The target is a bacterial antibiotic biosynthesis monooxygenase.

Target sequence: MTESKTRYGFTGSFKTKPGKGADMIAILLQAAESVRTAKGCHLYIISQDEKDPDNIHVFETWDSREDHDNSLKMEDSKGLIAQAMPLLEGKPQGMSLKVFGGAGLK

Starting nanobody, numbered sequentially along the chain: QWQLVESGGGLVQAGGSLRLSCTASGFTESVLIMGWYRQTAGNEREWVAFIDSDGSTKYADSVKGRFTISRDNAKNTVYLQMNSLKPEDTAVYYCAAANRRSLAEFHWGQGTPVTVSS

Here is the predicted structure of the unmutated complex.
């Protein structure tokens, strides 16, 4: 019996300096637009904690870990990471995930 | 597995200079943005400078013209040349590294203390 291929997911959170959550969201939305053509990306979702506007989350799904890792090598011509780093208050947190599917995921 | 090791901190008189270095290991790719943060006692950590793998730099207003960041991509090493040091530059300096497109892989080192005496 052939096992189903699982996909790769990633979730992360970014605590910004007070009052900088919206700036981080704007930066991350530009990053999301730039990965629209990346090989293997299915979702790249930016969200904000309803109880803490300076706590920003990303959720990503990819065909594979390799496709995700290759996307990190894509050129950042707008310097988006360089714009985001000064906004951080604390260490970002992240988690790699096995993705088995779901509504809205092809 | 990610490790960032800072060195070069110490005690220096105002007007003096120090050069900090940081070597990163355990990264899976060579495309990194690297930089420095600092923290004074009782305060939040603040960014100081960063440098992209293509050599592009950005500095906090408080250090522009006095500090210079540089990197050696072959060694995954970043440097901070700190000139014209002032007592308010006294802090623990932390090396930081992140992948270009994922801040979730952002890490800090253990820090190297810098004390600038008047």
């Amino acid at each position: 019996m052939t096992e189903s291929k699982t996909r790769y997911g990633f979730t992360g959170s970014f605590k910004t300096k007070p009052g900088k959550g919206a700036d981080m969201i704007a930066i991350l939305l530009q990053a999301a637009e730039s990965v629209r053509t990346a090989k293997g990306c299915h979702l790249y979702i930016i969200s904000q904690d309803e109880k803490d506007p300076d706590n920003i989350h990303v959720f990503e799904t990819w065909d594979s870990r390799e496709d995700h890792d290759n996307s990190l090598k894509m050129e950042d011509s707008k310097g988006l990471i360089a714009q985001a780093m000064p906004l951080l208050e604390g260490k970002p947190q992240g988690m790699s995930l096995k993705v088995f599917g779901g509504a809205g995921l092809k | 597995q990610w490790q960032l090791v800072e060195s070069g901190g110490g005690l220096v008189q105002a007007g003096g200079s120090l050069r900090l270095s940081c070597t990163a290991s355990g990264f899976t790719e060579s495309v990194l943005i690297m930089g420095w943060y600092r923290q004074t006692a009782g305060n939040e950590r603040e960014w100081v400078a960063f440098i992209d793998s293509d050599g592009s730099t950005k500095y906090a207003d408080s250090v522009k013209g006095r500090f210079t960041i540089s990197r050696d991509n072959a060694k995954n090493t970043v440097y901070l040349q700190m000139n014209s040091l002032k007592p308010e530059d006294t802090a623990v300096y932390y090396c930081a590294a992140a992948n270009r497109r994922s801040l979730a892989e952002f890490h800090w080192g253990q820090g190297t203390p810098v004390t600038v005496s008047s």

All structures and outcomes here come from comparing computed models, and none is measured.

The first design changes the binder's arginine 101 to tyrosine. This CDR3 arginine hydrogen-bonds to target Ser34, Tyr44 and the Glu75 backbone, and lies against Leu72 and Met74. The substitution reduces predicted affinity for the target, so the starting nanobody remains the running best. No reliable pose emerges, but tyrosine probably cannot reproduce arginine's long polar reach.

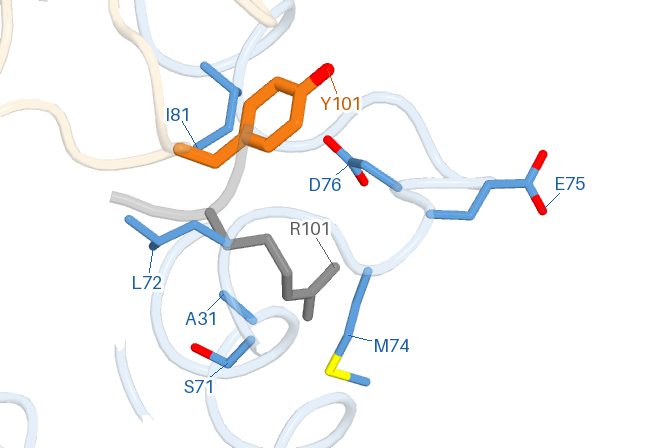
Arginine 101 (gray) to tyrosine (orange), overlaid on the earlier pose, with target Leu72, Met74 and Glu75 in blue. Each close-up shows one of several predicted models, with close polar atoms joined by dashes; some don't hold up in repeat predictions, and the text doesn't count them.

The second design changes isoleucine 33 to arginine in CDR1 and arginine 100 to asparagine in CDR3. Ile33 touches target Ile81, Ala82 and Met85, while Arg100 meets target Asp76. From what the model says, the pair likely diminishes binding. The binder's placement is uncertain. A charge against that nonpolar helix face could be costly, though either edit may be responsible.

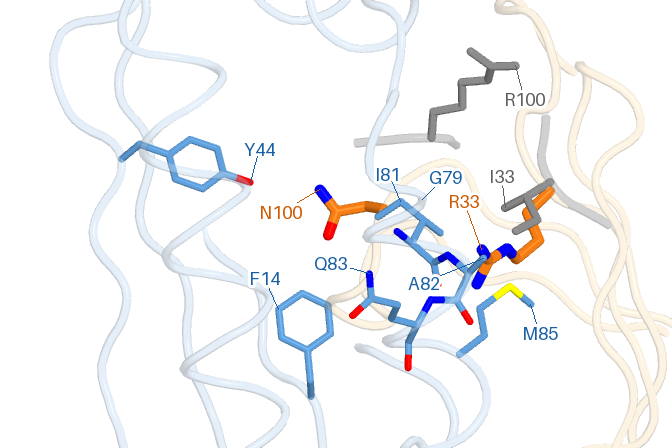
Isoleucine 33 to arginine and arginine 100 to asparagine, overlaid on the earlier pose near target Ile81, Ala82 and Met85.

The third design changes glutamate 29 to aspartate in CDR1 and leucine 103 to tyrosine in CDR3. Glu29 touches target Lys73, and Leu103 sits among target Phe14, Met24, Ile81 and Ala84. If the binder takes on both, its engagement is predicted to be impaired. The new contacts are unresolved, although tyrosine may be too large and polar for that hydrophobic pocket.

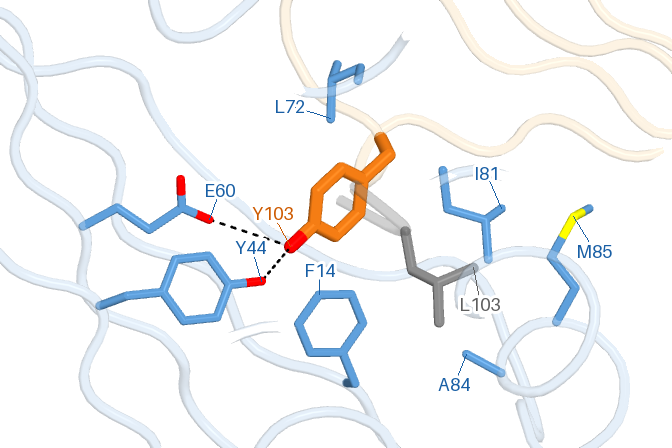
Leucine 103 to tyrosine, with target Phe14, Ile81 and Ala84.

The fourth design combines arginine 101 to tyrosine with alanine 104 to glycine. Arg101 supplies the bonds around target Ser34, and Ala104, also in CDR3, touches target Phe10 and Phe14. With these edits included, the binder is expected to underperform the running best. It has no dependable pose, and since Tyr101 alone is already unfavorable, glycine's share is unknown.

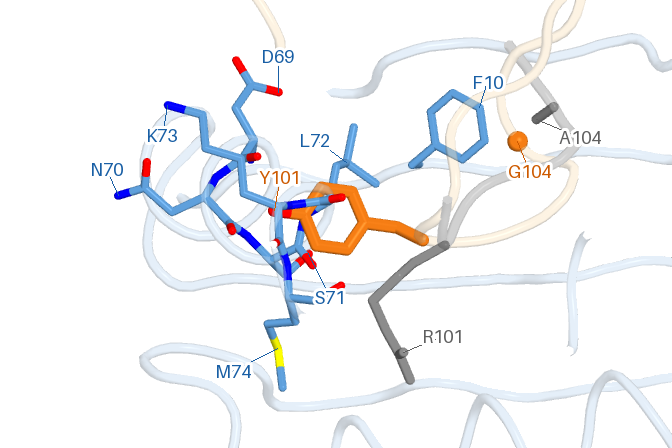
Arginine 101 to tyrosine and alanine 104 to glycine, overlaid on the earlier pose near target Phe10, Leu72 and Met74.

The fifth design changes alanine 104 to asparagine, replacing the methyl group against target Phe10 and Phe14. The substitution is about neutral for predicted affinity and is not kept. Asn104 retains only Phe10, while binder Glu29 and Phe50 lose target Lys73 and Pro86, respectively. There seems to be room here, but an amide may gain little from aromatic neighbors.

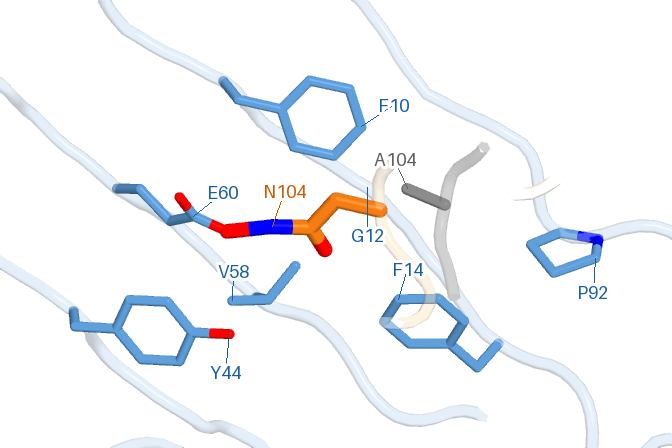
Alanine 104 to asparagine, with target Phe10, Gly12 and Phe14.

The sixth design changes arginine 100 to leucine and arginine 101 to glutamine, removing positive charges beside target Asp76 and Ser34. The model suggests that this likely weakens binding. It offers no trustworthy pose, but the target's acidic Glu75 and Asp76 may prefer a cationic partner.

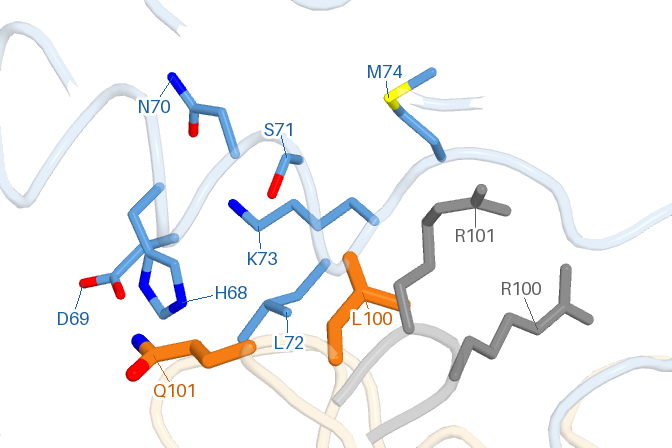
Arginine 100 to leucine and arginine 101 to glutamine, overlaid on the earlier pose near target Leu72, Lys73 and Met74.

The seventh design changes glutamate 29 to threonine, beside target Lys73, and alanine 104 to phenylalanine, facing target Phe10 and Phe14. If the binder takes on these edits, its modelled engagement is enhanced, and both enter the running best. Phe104 keeps alanine's partners and reaches target Gly12, Ser13, Val58, Pro92 and Gln93, while Thr29 has no stable contact. Binder Arg100 gains a hydrogen bond to the target's Asp76 backbone, though Arg101 loses those to Tyr44 and Glu75. The ring probably fills space over the target's strands, where Gly12 leaves room, but neither edit is tested alone.

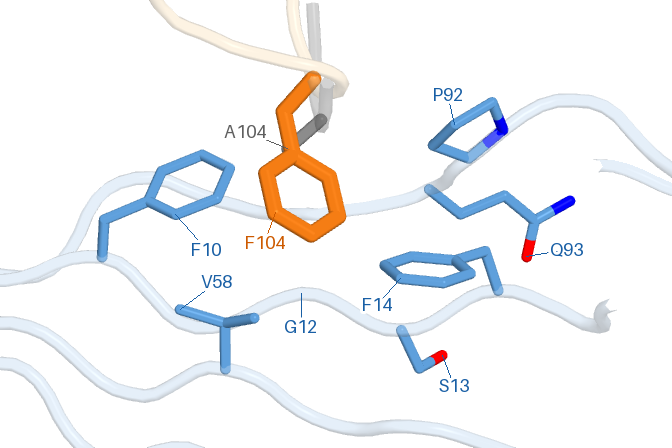
Alanine 104 to phenylalanine, with target Phe10, Gly12, Phe14 and Val58.

The eighth design changes arginine 101 to phenylalanine. The arginine now bonds to target Ser34 and rests on Leu72 and Met74. The substitution greatly reduces predicted affinity. The binder cannot be placed reliably, and the likely cost is the loss of charge and side-chain hydrogen bonding.

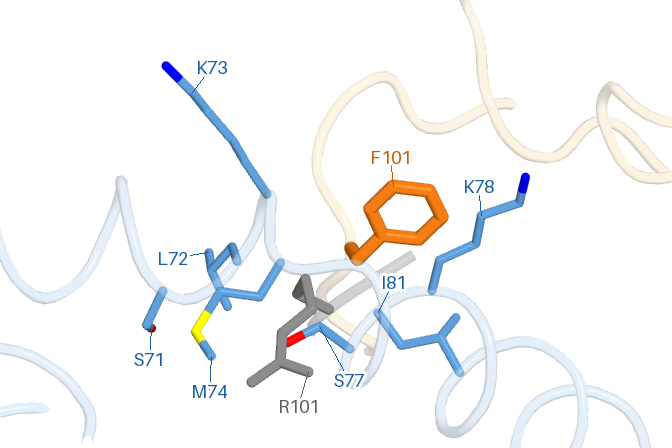
Arginine 101 to phenylalanine, with target Leu72, Lys73 and Met74.

The ninth design changes phenylalanine 104 to tyrosine, adding a hydroxyl to the ring that spans target Phe10, Phe14, Val58 and their neighbors. According to the model, this likely diminishes binding. Tyr104 holds target Phe10, Gly12 and Phe14 but loses Ser13, Val58, Pro92 and Gln93, and the binder's hydrogen bonds to Asp76 and Ser34 disappear. The hydroxyl may fit poorly enough to shift CDR3.

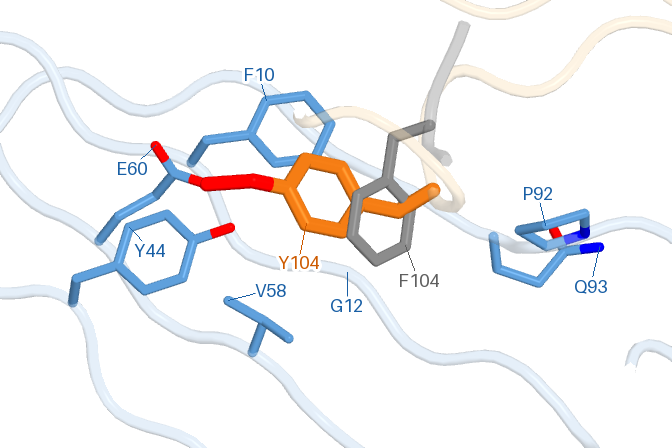
Phenylalanine 104 to tyrosine, with target Phe10, Gly12 and Val58.

The tenth design changes phenylalanine 104 to arginine and phenylalanine 106 to glycine. Phe104 covers the target's strands, and Phe106, also in CDR3, touches target Met85, Leu88, Lys91 and Pro92. With both edits, predicted engagement is severely impaired. No credible pose remains, plausibly because removing both rings strips away much of the hydrophobic contact.

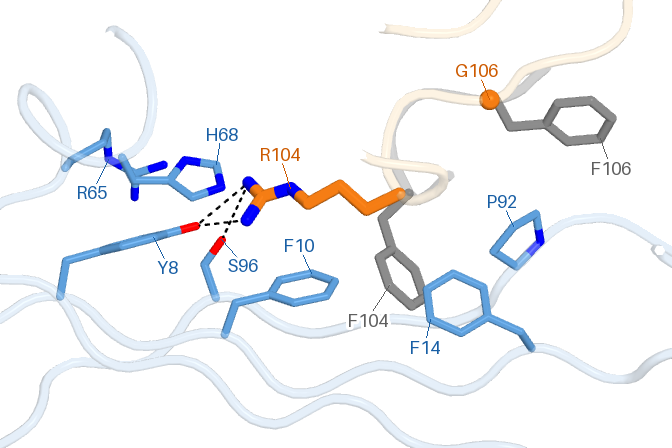
Phenylalanine 104 to arginine and phenylalanine 106 to glycine, with target Phe10, Phe14 and Pro92.

The eleventh design pairs isoleucine 33 to valine with arginine 101 to phenylalanine. Ile33 lies on target Ile81, Ala82 and Met85, and Arg101 bonds to target Ser34. As long as both are included, the binder is expected to trail the running best. Val33 reaches only Ile81, while Phe101 touches target Ser34, Met74 and Asp76 without a hydrogen bond. That missing bond may matter, but the contacts do not explain why the loss is milder than with Phe101 alone.

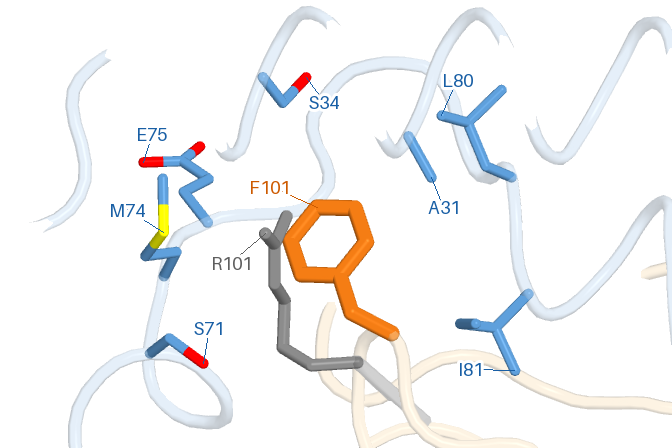
Arginine 101 to phenylalanine, with target Ser34, Met74 and Glu75.

The twelfth design changes threonine 29 to phenylalanine and alanine 98 to isoleucine. Thr29 has no consistent partner, and Ala98 in CDR3 touches target Met85. The substitutions enhance predicted affinity, and both carry forward. Phe29 also lacks a steady contact, while Ile98 stays on Met85. Binder Glu105 gains target Leu72, but Tyr37 and Phe106 lose their links to target Met85, and Arg100 loses its bond to Asp76. Isoleucine may cover the methionine more fully, though the contacts do not settle which edit helps.

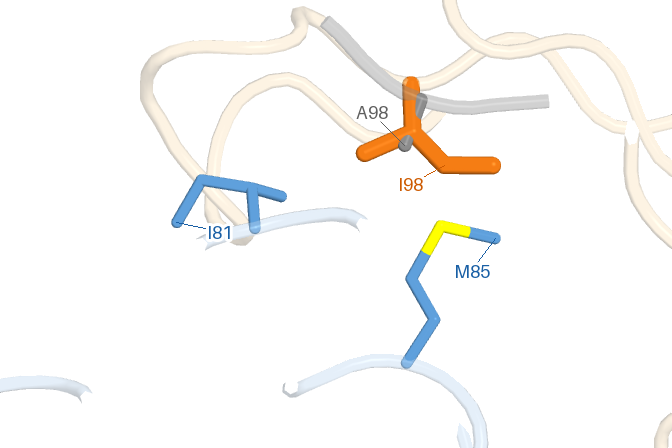
Alanine 98 to isoleucine, with target Ile81 and Met85.

The thirteenth design changes arginine 100 to alanine and arginine 101 to phenylalanine. Here Arg100 only grazes target Lys73 through Asp76 and Ile81, while Arg101 bonds to target Ser34 and, once again, the Glu75 backbone. From what the model says, binding likely falls sharply. The pose is too uncertain to read, but the result fits the earlier cost of Phe101.

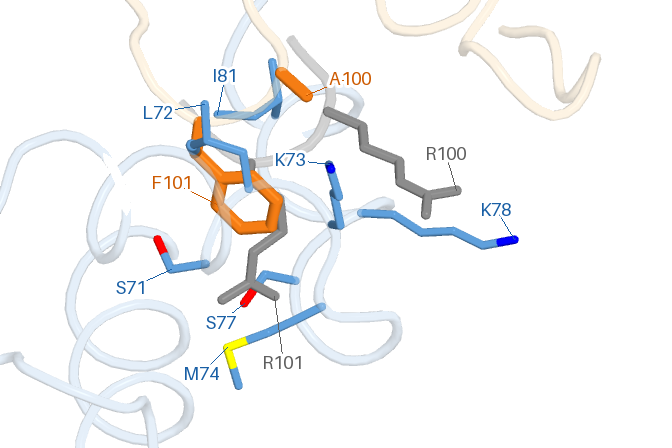
Arginine 100 to alanine and arginine 101 to phenylalanine, with target Leu72, Met74 and Ile81.

The fourteenth design changes leucine 103 to isoleucine, amid target Phe14, Met24, Ile81, Ala84 and Leu88. If the binder takes on this edit, its computed engagement improves, making it the running best. Ile103 trades target Met24 and Ala84 for Met85 and Pro92. Binder Arg100 regains its bond to target Asp76 and binder Asp52 meets target Ala82, while Ile33 and Phe50 let go of target Met85 and Pro86. Since size and hydrophobicity hardly change, branching nearer the backbone probably suits the pocket's shape.

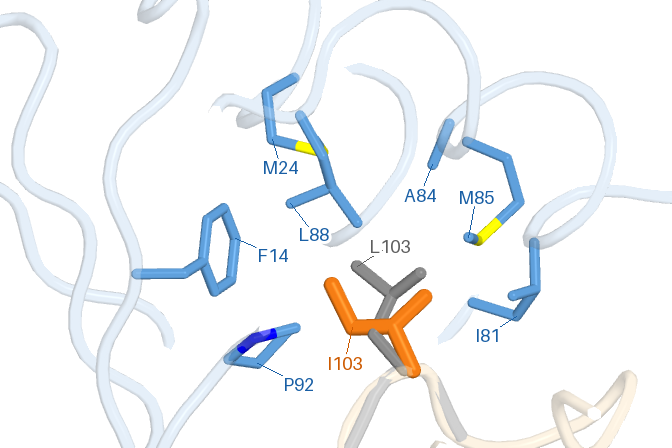
Leucine 103 to isoleucine, with target Phe14, Ile81, Met85 and Leu88.

The fifteenth design changes asparagine 99 to glycine and arginine 101 to tyrosine. Asn99 in CDR3 rests on target Leu72 and bonds to its backbone, while Arg101 bonds to target Ser34 and Glu75. With this pair, the binder is predicted to fall far behind the running best. Gly99 merely brushes target Ile81, Tyr101 lies on target Leu72 and Lys73, and Arg100 loses target Asp76. Together the edits appear to undo the polar attachment on this side.

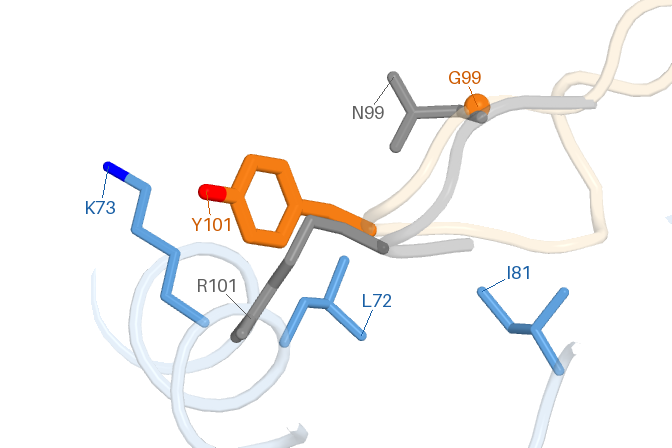
Asparagine 99 to glycine and arginine 101 to tyrosine near target Leu72, Lys73 and Ile81, with the old binder overlaid on the new pose.

The sixteenth design changes arginine 100 to alanine and arginine 101 to tyrosine, replacing the residues bonded to target Asp76, Ser34 and Glu75. The substitutions greatly reduce predicted affinity. Ala100 touches target Lys78, Tyr101 meets target Leu72, Lys73 and Lys78, and binder Asn99 releases Leu72. Contacts regained at target Met85 and Glu89 apparently cannot make up for the lost hydrogen bonds.

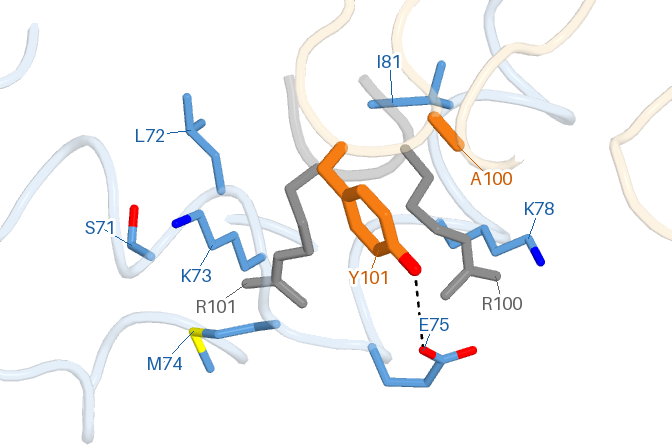
Arginine 100 to alanine and arginine 101 to tyrosine, with target Leu72, Lys73 and Lys78.

The best overall is the fourteenth design, carrying Phe29, Ile98, Ile103 and Phe104. Its interface is modelled with confidence, and it is predicted to bind far better than the start.

Final sequence: QWQLVESGGGLVQAGGSLRLSCTASGFTFSVLIMGWYRQTAGNEREWVAFIDSDGSTKYADSVKGRFTISRDNAKNTVYLQMNSLKPEDTAVYYCAAINRRSIFEFHWGQGTPVTVSS

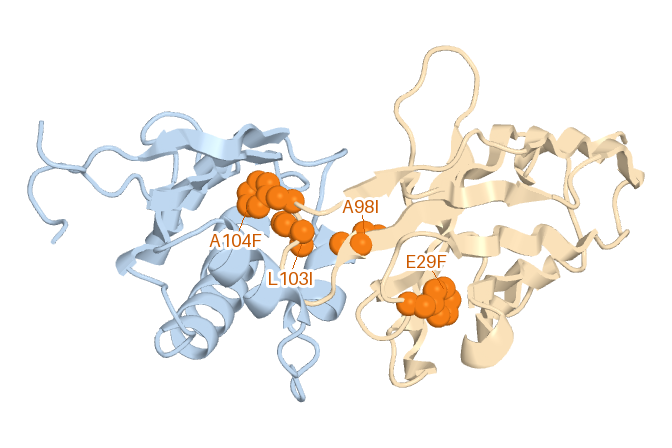
The whole final complex, with the target pale blue, the binder pale orange and side chains that differ from the start as orange spheres.

The predictions favor a CDR3 with a hydrophobic part and a polar part. For the first, they prefer phenylalanine at binder position 104, over target Phe10, Gly12, Phe14 and Val58, and isoleucine at 103, among target Phe14, Ile81, Met85 and Leu88. Binder Ile33, Trp47, Phe50, Ile98 and Phe106 extend this cover along the target from Ile81 to Pro92, though their individual contributions are untested, as is that of Phe29. For the polar part, they favor keeping binder Asn99, Arg100 and Arg101, which hydrogen-bond to target Ser34 and the backbone of Leu72, Glu75 and Asp76. The evidence is strongest for Arg101, since every design that replaces it fares worse.

The predictions argue against aromatic residues at binder position 101 and a ring hydroxyl at 104. With less certainty, because the edits come in pairs, they also disfavor arginine at 33 or 104, tyrosine at 103 and glycine at 99 or 106.